User: How does a binder grip a site where greasy side chains sit among positively charged ones, many of them on loops? The target is a YdhG-like domain-containing protein from Bacillales, and the binder is a nanobody.

Target sequence: MTKQKPQNIDEYVSQFPLETQRTLNALLTCLSEVVPEAEKGLKWGVPAFTYRRVLFTVGAFKNHINFYPTPATINTFNKELKPFSTTKSAIQLQLNQPLPFKLIREIARHRFKDVVENDAKWM

Starting nanobody: EVQLVESGGGLVQPGRSLTLSCAASGFTIDDYIMGWYRQAPGKQRELVAAIDDDGTSYADSVKGRFTISRDNAKNSIYLQMNSLRPEDTALYYCAARDPLNFDKIYWGQGTQVTVSS

Folding the sequences together gives this model.
Amino acid sequence: MTKQKPQNIDEYVSQFPLETQRTLNALLTCLSEVVPEAEKGLKWGVPAFTYRRVLFTVGAFKNHINFYPTPATINTFNKELKPFSTTKSAIQLQLNQPLPFKLIREIARHRFKDVVENDAKWM
Amino acid sequence: EVQLVESGGGLVQPGRSLTLSCAASGFTIDDYIMGWYRQAPGKQRELVAAIDDDGTSYADSVKGRFTISRDNAKNSIYLQMNSLRPEDTALYYCAARDPLNFDKIYWGQGTQVTVSS
């Protein structure tokens, strides 16, 4: 039986265990508060926030959640992100640790400002 | 099985046009950043043009001359190359980059474009 793709954020979130859903929703709420002007939906199969351009996305995995604020934004916060696992495009947030909401808000504000002021693209 | 198959390369005179095509199978192109890269002899592979839901982007050297497009129904992307110059001579690759994992990229085999008198 072919698994249907989720069509909205609620469907995406409901695919995961309840502990993951709780962390996902906390992160999504945090991001919504930073950029209330952003449209929310799915892009590339994950929750995405859009204001003129895709600002950031969020993806859940078996043992962690990724916050994707763009590689350029990650590079800007290089020092602050030293305690965290990162890839080129993702900040990896462990489900068994508290979310760093203050840092997440700072990163999200920076990405939003960069789009508004500099028309910064996703890539 | 993921595949990217380029076509449309060839030998052309300066000032002429070519259209490259890339047909994708094994995945849906609207989930990826699709792009054209090129590699001239002795040079590093460089991005030429990219397209996704966020829009298009181009290398400075090709702006105004090249146009990337996609056809989701055919699961394909295209590169319209106008006003070709000898420095556009390269092996051109279709690529699909995961917008959420930039280390994950699928490559085609490449199609040769040679611009020469």

Advisor: It has to cover nonpolar surface without stranding charges away from water. The target presents W44, V46, Y68, P71, W122 and M123 amid K43, R53, K88 and K121. The starting nanobody meets the first group mainly with CDR3 and the second with aspartates. All structures and outcomes here come from computational prediction and assessment of the interface, not from measurement. Numbering runs sequentially along each chain, with no antibody scheme, and the reference is the best design so far.

User: The first mutant has D52M and D53W in CDR2, where the aspartates only graze target W44 and K43, respectively. What happens?

Advisor: Predicted affinity is higher, and this becomes the reference. Binder M52 rests on target K121, and binder W53 on target W44 and W122. Binder L100 also reaches target W44, while binder D31 loses a salt bridge to target K5. Together, the edits probably replace underused charges with useful nonpolar contact.

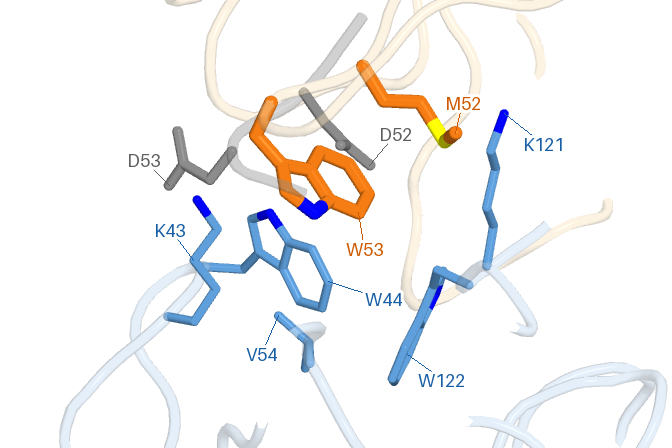
D52M and D53W near target K43, W44, K121 and W122, with old side chains gray, new ones orange and target residues blue. These views use one predicted model apiece and draw its polar contacts as dashes; only those that persist from model to model count as bonds in the text.

User: What about L100V and F102V in CDR3? The leucine contacts target W44, V46 and Y68, with a backbone hydrogen bond to S89; the phenylalanine contacts target P71, K88 and M123.

Advisor: Predicted affinity is far lower, and no reliable binding pose emerges. Valine is hydrophobic too, but may be too short to reach these surfaces.

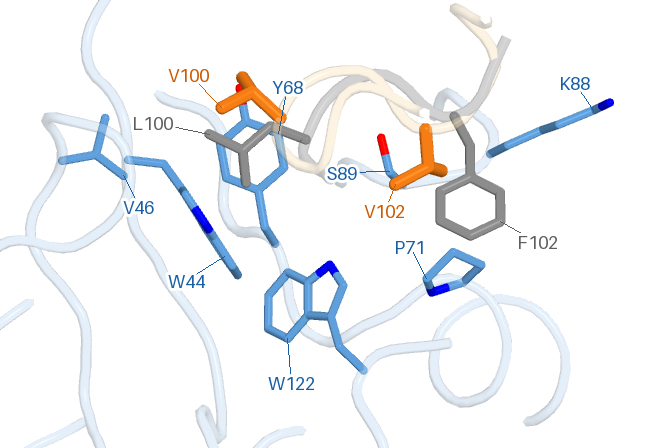
L100V and F102V overlaid on the reference pose, with target W44, V46, Y68, P71 and K88.

User: And W53V with P99Y? The tryptophan lies against target W44 and W122. The proline touches target W44, and its backbone hydrogen-bonds to W122.

Advisor: This pair gives much lower predicted affinity, with the nanobody's placement uncertain. Valine may leave a gap, while tyrosine adds bulk and removes proline's restraint on the loop.

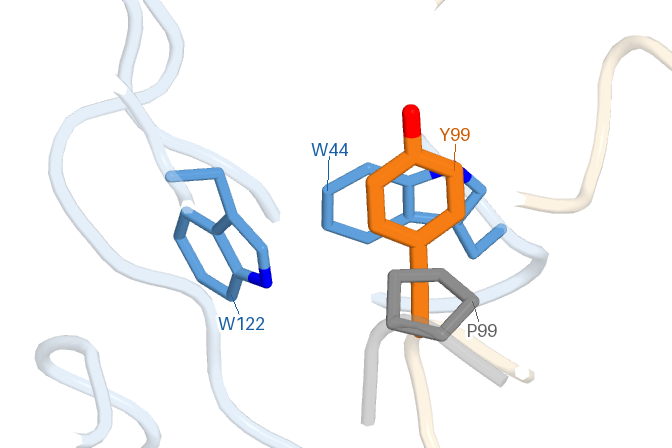
P99Y overlaid on the reference pose beside target W44 and W122.

User: Binder D31 now touches target W44, and binder D103 forms a salt bridge with target K88. How do D31L and D103Y fare?

Advisor: They leave predicted affinity far lower. There is no dependable pose to inspect, but removing two negative charges may weaken attraction to this basic site.

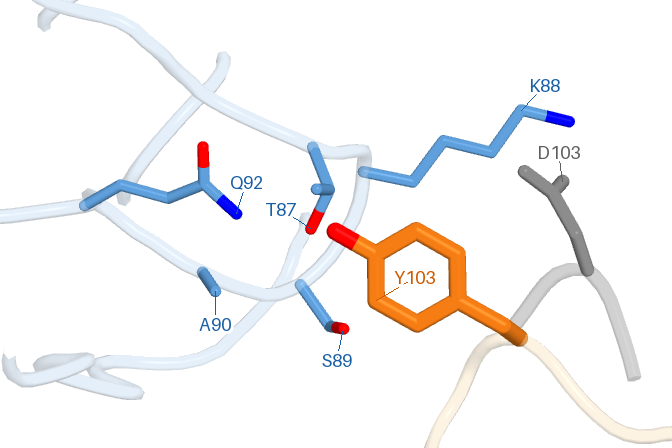
D103Y overlaid on the reference pose near target T87, K88 and S89.

User: What do D54I and T56D do? The aspartate pairs with the charge of target R53, and the threonine's backbone hydrogen-bonds to target K121.

Advisor: Predicted affinity drops sharply, and the complex has no trustworthy arrangement. Isoleucine cannot form the salt bridge, and an aspartate two positions along is apparently no substitute, though it could also do harm itself.

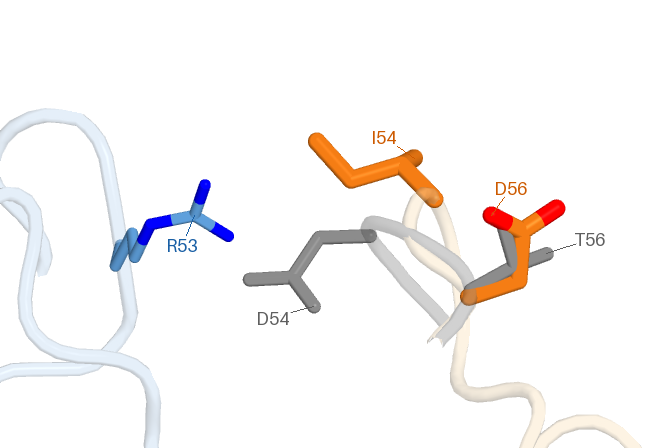
D54I and T56D overlaid on the reference pose beside target R53.

User: Consider W53L, S57G and P99L. The tryptophan and proline both engage target W44 and W122, while the serine has no consistent partner.

Advisor: Much lower predicted affinity follows, without a settled pose. Losing proline and adding glycine could loosen the binder's loops, but the three effects cannot be separated.

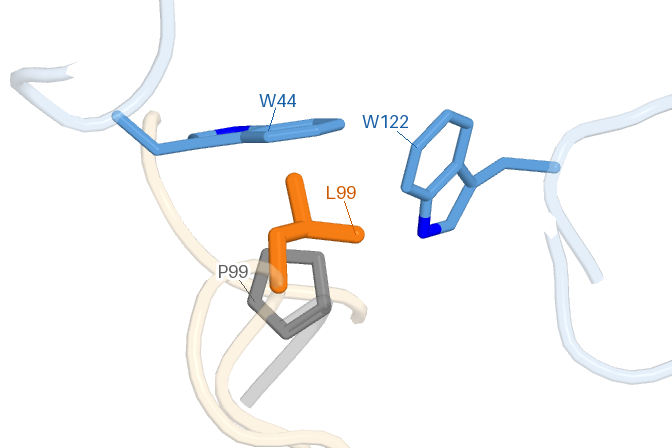
P99L overlaid on the reference pose with target W44 and W122.

User: How about D31I and F102V? The aspartate sits against target W44, and the phenylalanine against target P71, K88 and M123.

Advisor: The mutant is far lower in predicted affinity and cannot be placed reliably. Both mutants containing F102V have fared badly, suggesting that the ring matters, although each carries another edit.

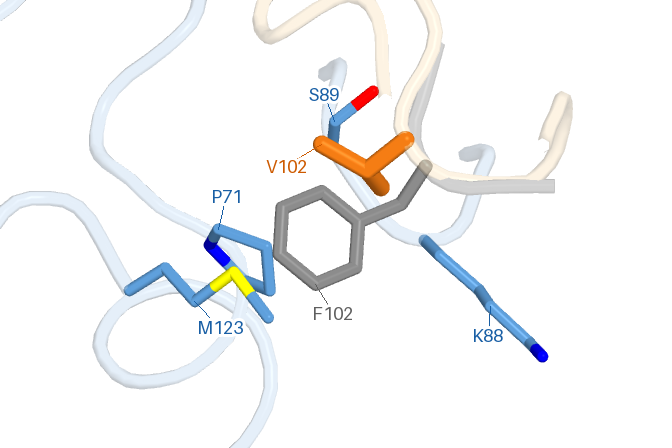
F102V overlaid on the reference pose among target P71, K88, S89 and M123.

User: What follows from D54S, F102E and D103T? The aspartates make salt bridges to target R53 and K88, and the ring covers target P71, K88 and M123.

Advisor: Predicted affinity falls steeply, leaving the binding geometry unresolved. Plausibly, the mutant pays both for giving up two ion pairs and for putting a charge against nonpolar surface.

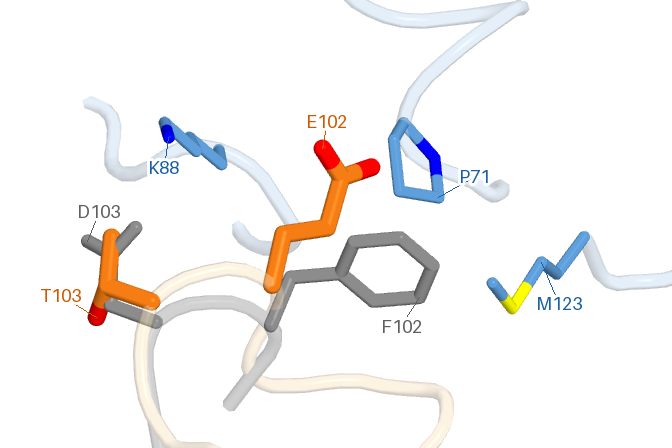
F102E and D103T overlaid on the reference pose near target P71, K88 and M123.

User: Take M52D, W53F and N101D. The methionine contacts target K121, the tryptophan contacts target W44 and W122, and the asparagine just brushes target S89.

Advisor: Here predicted affinity is lower. Binder D52 and D101 only graze target M123 and S89, respectively, and binder F53 meets target K43 and W44 but misses W122. Binder D54 gains contacts with target R53, K121 and W122, which apparently do not offset the lost nonpolar packing.

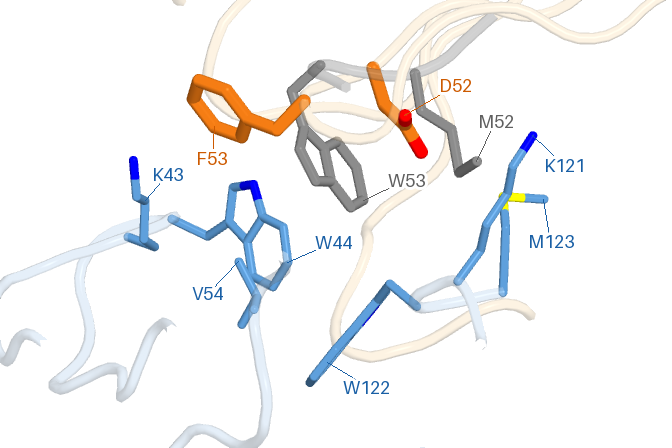
W53F and M52D with target K43, W44, K121, W122 and M123.

User: What about W53Y, L100F and F102P? In that order, the old side chains touch target W44 and W122; W44, V46 and Y68; and P71, K88 and M123.

Advisor: The result is lower predicted affinity, with a shifted pose. Binder Y53 meets target K43 and W44, and binder F100 adds target T57 and W122, but binder P102 keeps only target M123. Binder M52 leaves target K121, and the salt bridge to target R53 goes, although the one to K5 returns. Extra contact in one place seems to come at the expense of fit elsewhere.

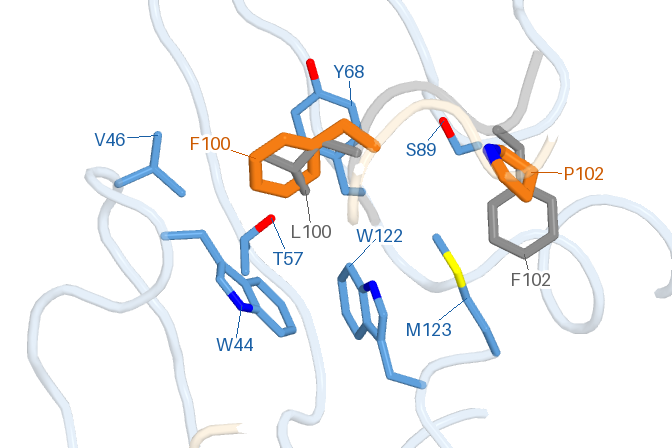
L100F and F102P among target W44, V46, T57, Y68, W122 and M123.

User: M52W and W53M swap two neighbors. The methionine currently rests on target K121, and the tryptophan on target W44 and W122. Does order matter?

Advisor: Predicted affinity is higher with the swap, making it the new reference. Binder W52 spans target K121 and M123, while binder M53 lies along target K43 and W44. Binder D54 trades its salt bridge for packing against target R53 and a hydrogen bond to the backbone of target V54. Binder L100 loses its bond to target S89. Since composition is unchanged, the gain probably reflects better shape matching.

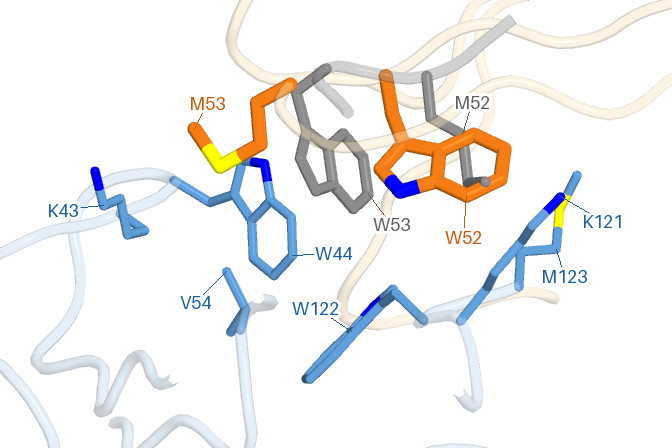
M52W and W53M beside target K43, W44, K121 and M123.

User: What do S57K, F102I and D103E do? The serine has no regular contact, and the aspartate pairs with target K88. The phenylalanine now touches target P71, W122 and M123, with a backbone hydrogen bond to S89.

Advisor: Predicted affinity is much lower, and no convincing pose appears. Branched isoleucine may be a poor replacement for a flat ring, though this mutant alone cannot assign blame.

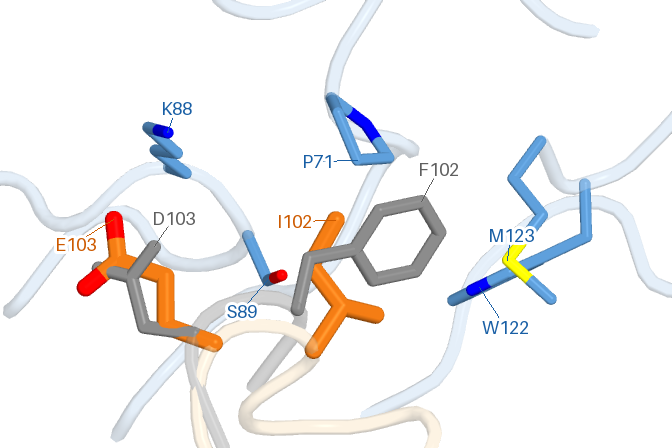
F102I and D103E near target P71, K88, W122 and M123.

User: And R97M with F102I? The arginine hardly reaches target M123, while the ring lies on target P71, W122 and M123.

Advisor: Again, far lower predicted affinity. Binder M97 settles against target M123, but binder I102 touches target P71 and K88, losing W122, M123 and the bond to S89. Binder D54 also stops packing against target R53. The missing ring is the likeliest cause.

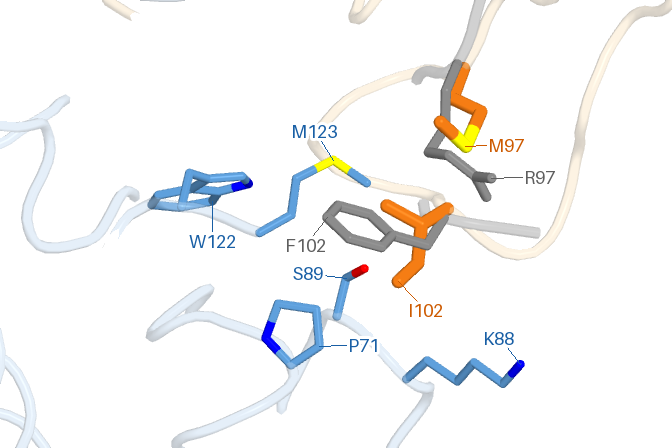
F102I and R97M with target P71, K88, W122 and M123.

User: How do S57K, R97M and D103E fare together? The serine lacks a steady partner, the arginine skims target M123, and the aspartate forms a salt bridge with target K88.

Advisor: Predicted affinity comes out higher, so all three enter the reference. Binder K57 lies against target M123, perhaps through its hydrocarbon stem, and binder M53 gains target V54. Binder M97 only skims target M123, and binder E103 loses the salt bridge, so contacts explain the gain only partly. These edits accompany F102I in the previous two mutants, which further implicates F102I in those losses.

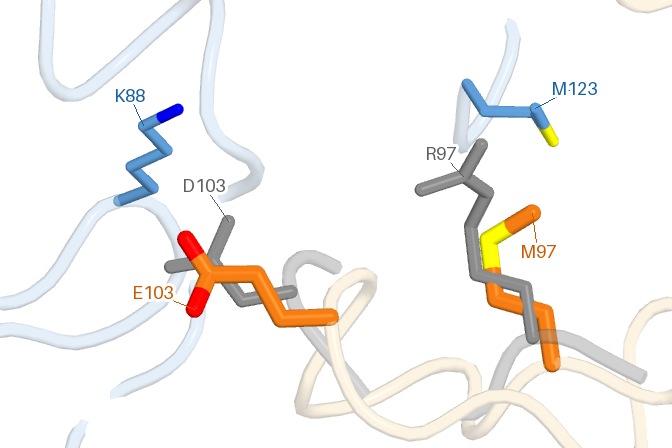
D103E and R97M beside target K88 and M123.

User: What about I33V in CDR1 and A50M in CDR2? The isoleucine presses on target M123, which the alanine scarcely reaches.

Advisor: This pair lowers predicted affinity. Both new side chains contact target M123, and binder L100 regains its bond to target S89, but binder F102 loses target W122. Repacking around the target's methionine may nudge the phenylalanine out of place.

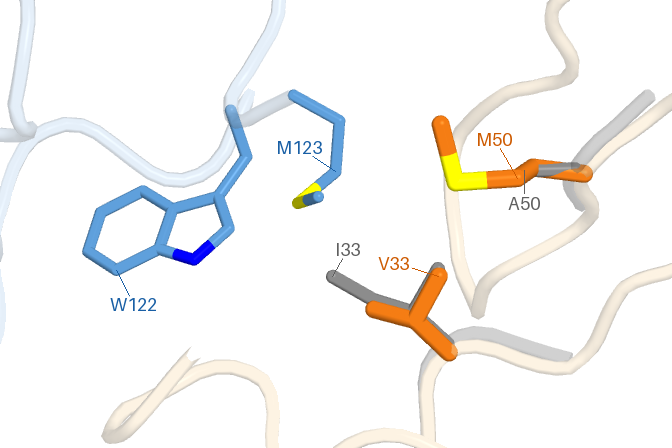
I33V and A50M next to target W122 and M123.

User: Consider D31E and D54G. Binder D31 now only grazes target W44. Binder D54 packs against target R53 and hydrogen-bonds with both it and target V54.

Advisor: Predicted affinity ends up far lower, with no credible pose. Glycine removes the side chain behind some of those contacts and may make CDR2 too flexible, though the longer glutamate could contribute.

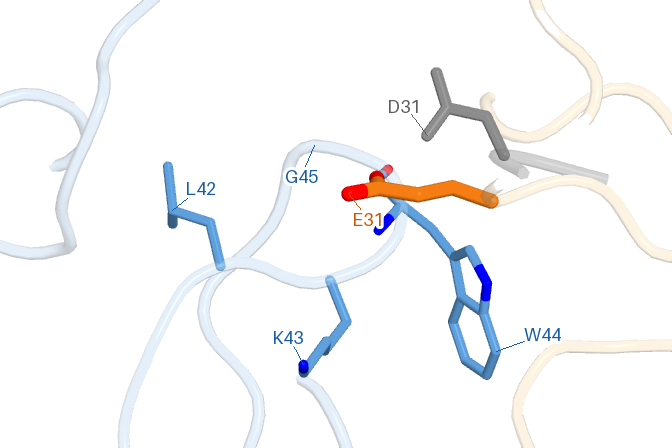
D31E overlaid on the reference pose near target L42, K43, W44 and G45.

User: What happens with W52D and K57D? The tryptophan covers target K121, W122 and M123, and the lysine touches target M123.

Advisor: Predicted affinity is much lower. Binder D52 and D57 make only glancing contact with target W44 and K121, respectively. Binder M53 loses target K43, W44 and V54, although binder D54 gains a salt bridge to target K43. Complementary charge seemingly cannot replace nonpolar coverage here.

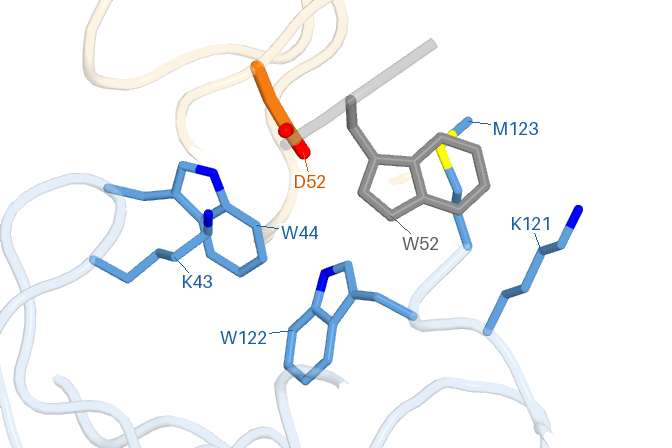
W52D among target K43, W44, K121, W122 and M123.

User: Which design is best overall?

Advisor: It is the reference carrying D52W, D53M, S57K, R97M and D103E relative to the start. Its predicted affinity is far higher than the starting nanobody's, and its interface is modelled with confidence.

Final sequence: EVQLVESGGGLVQPGRSLTLSCAASGFTIDDYIMGWYRQAPGKQRELVAAIWMDGTKYADSVKGRFTISRDNAKNSIYLQMNSLRPEDTALYYCAAMDPLNFEKIYWGQGTQVTVSS

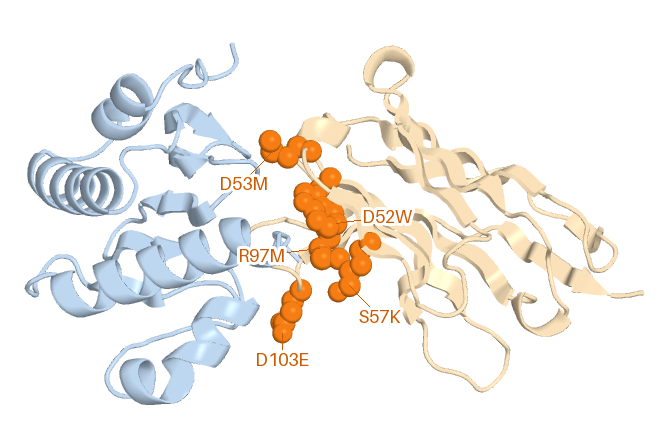
The final complex, with the target pale blue, the binder pale orange and side chains that differ from the start as orange spheres.

User: What does this target want from a binder?

Advisor: The predictions favor well-fitted nonpolar coverage of target W44, W122 and M123. In the binder's CDR2, that means a broad aromatic at 52, a flexible hydrophobic chain at 53, and an aspartate at 54 for polar contacts around target R53 and V54. In its CDR3, they favor keeping proline at 99, leucine at 100 against target W44, V46 and Y68, and especially phenylalanine at 102. Binder I33 and K57 help surround target M123, while the salt bridge to target K88 appears dispensable.

They disfavor removing the binder's ring at 102, replacing its P99 or D54, or putting acids at 52 and 57 simply because the site is basic. Since the edits come in combinations, each single-position preference remains an inference.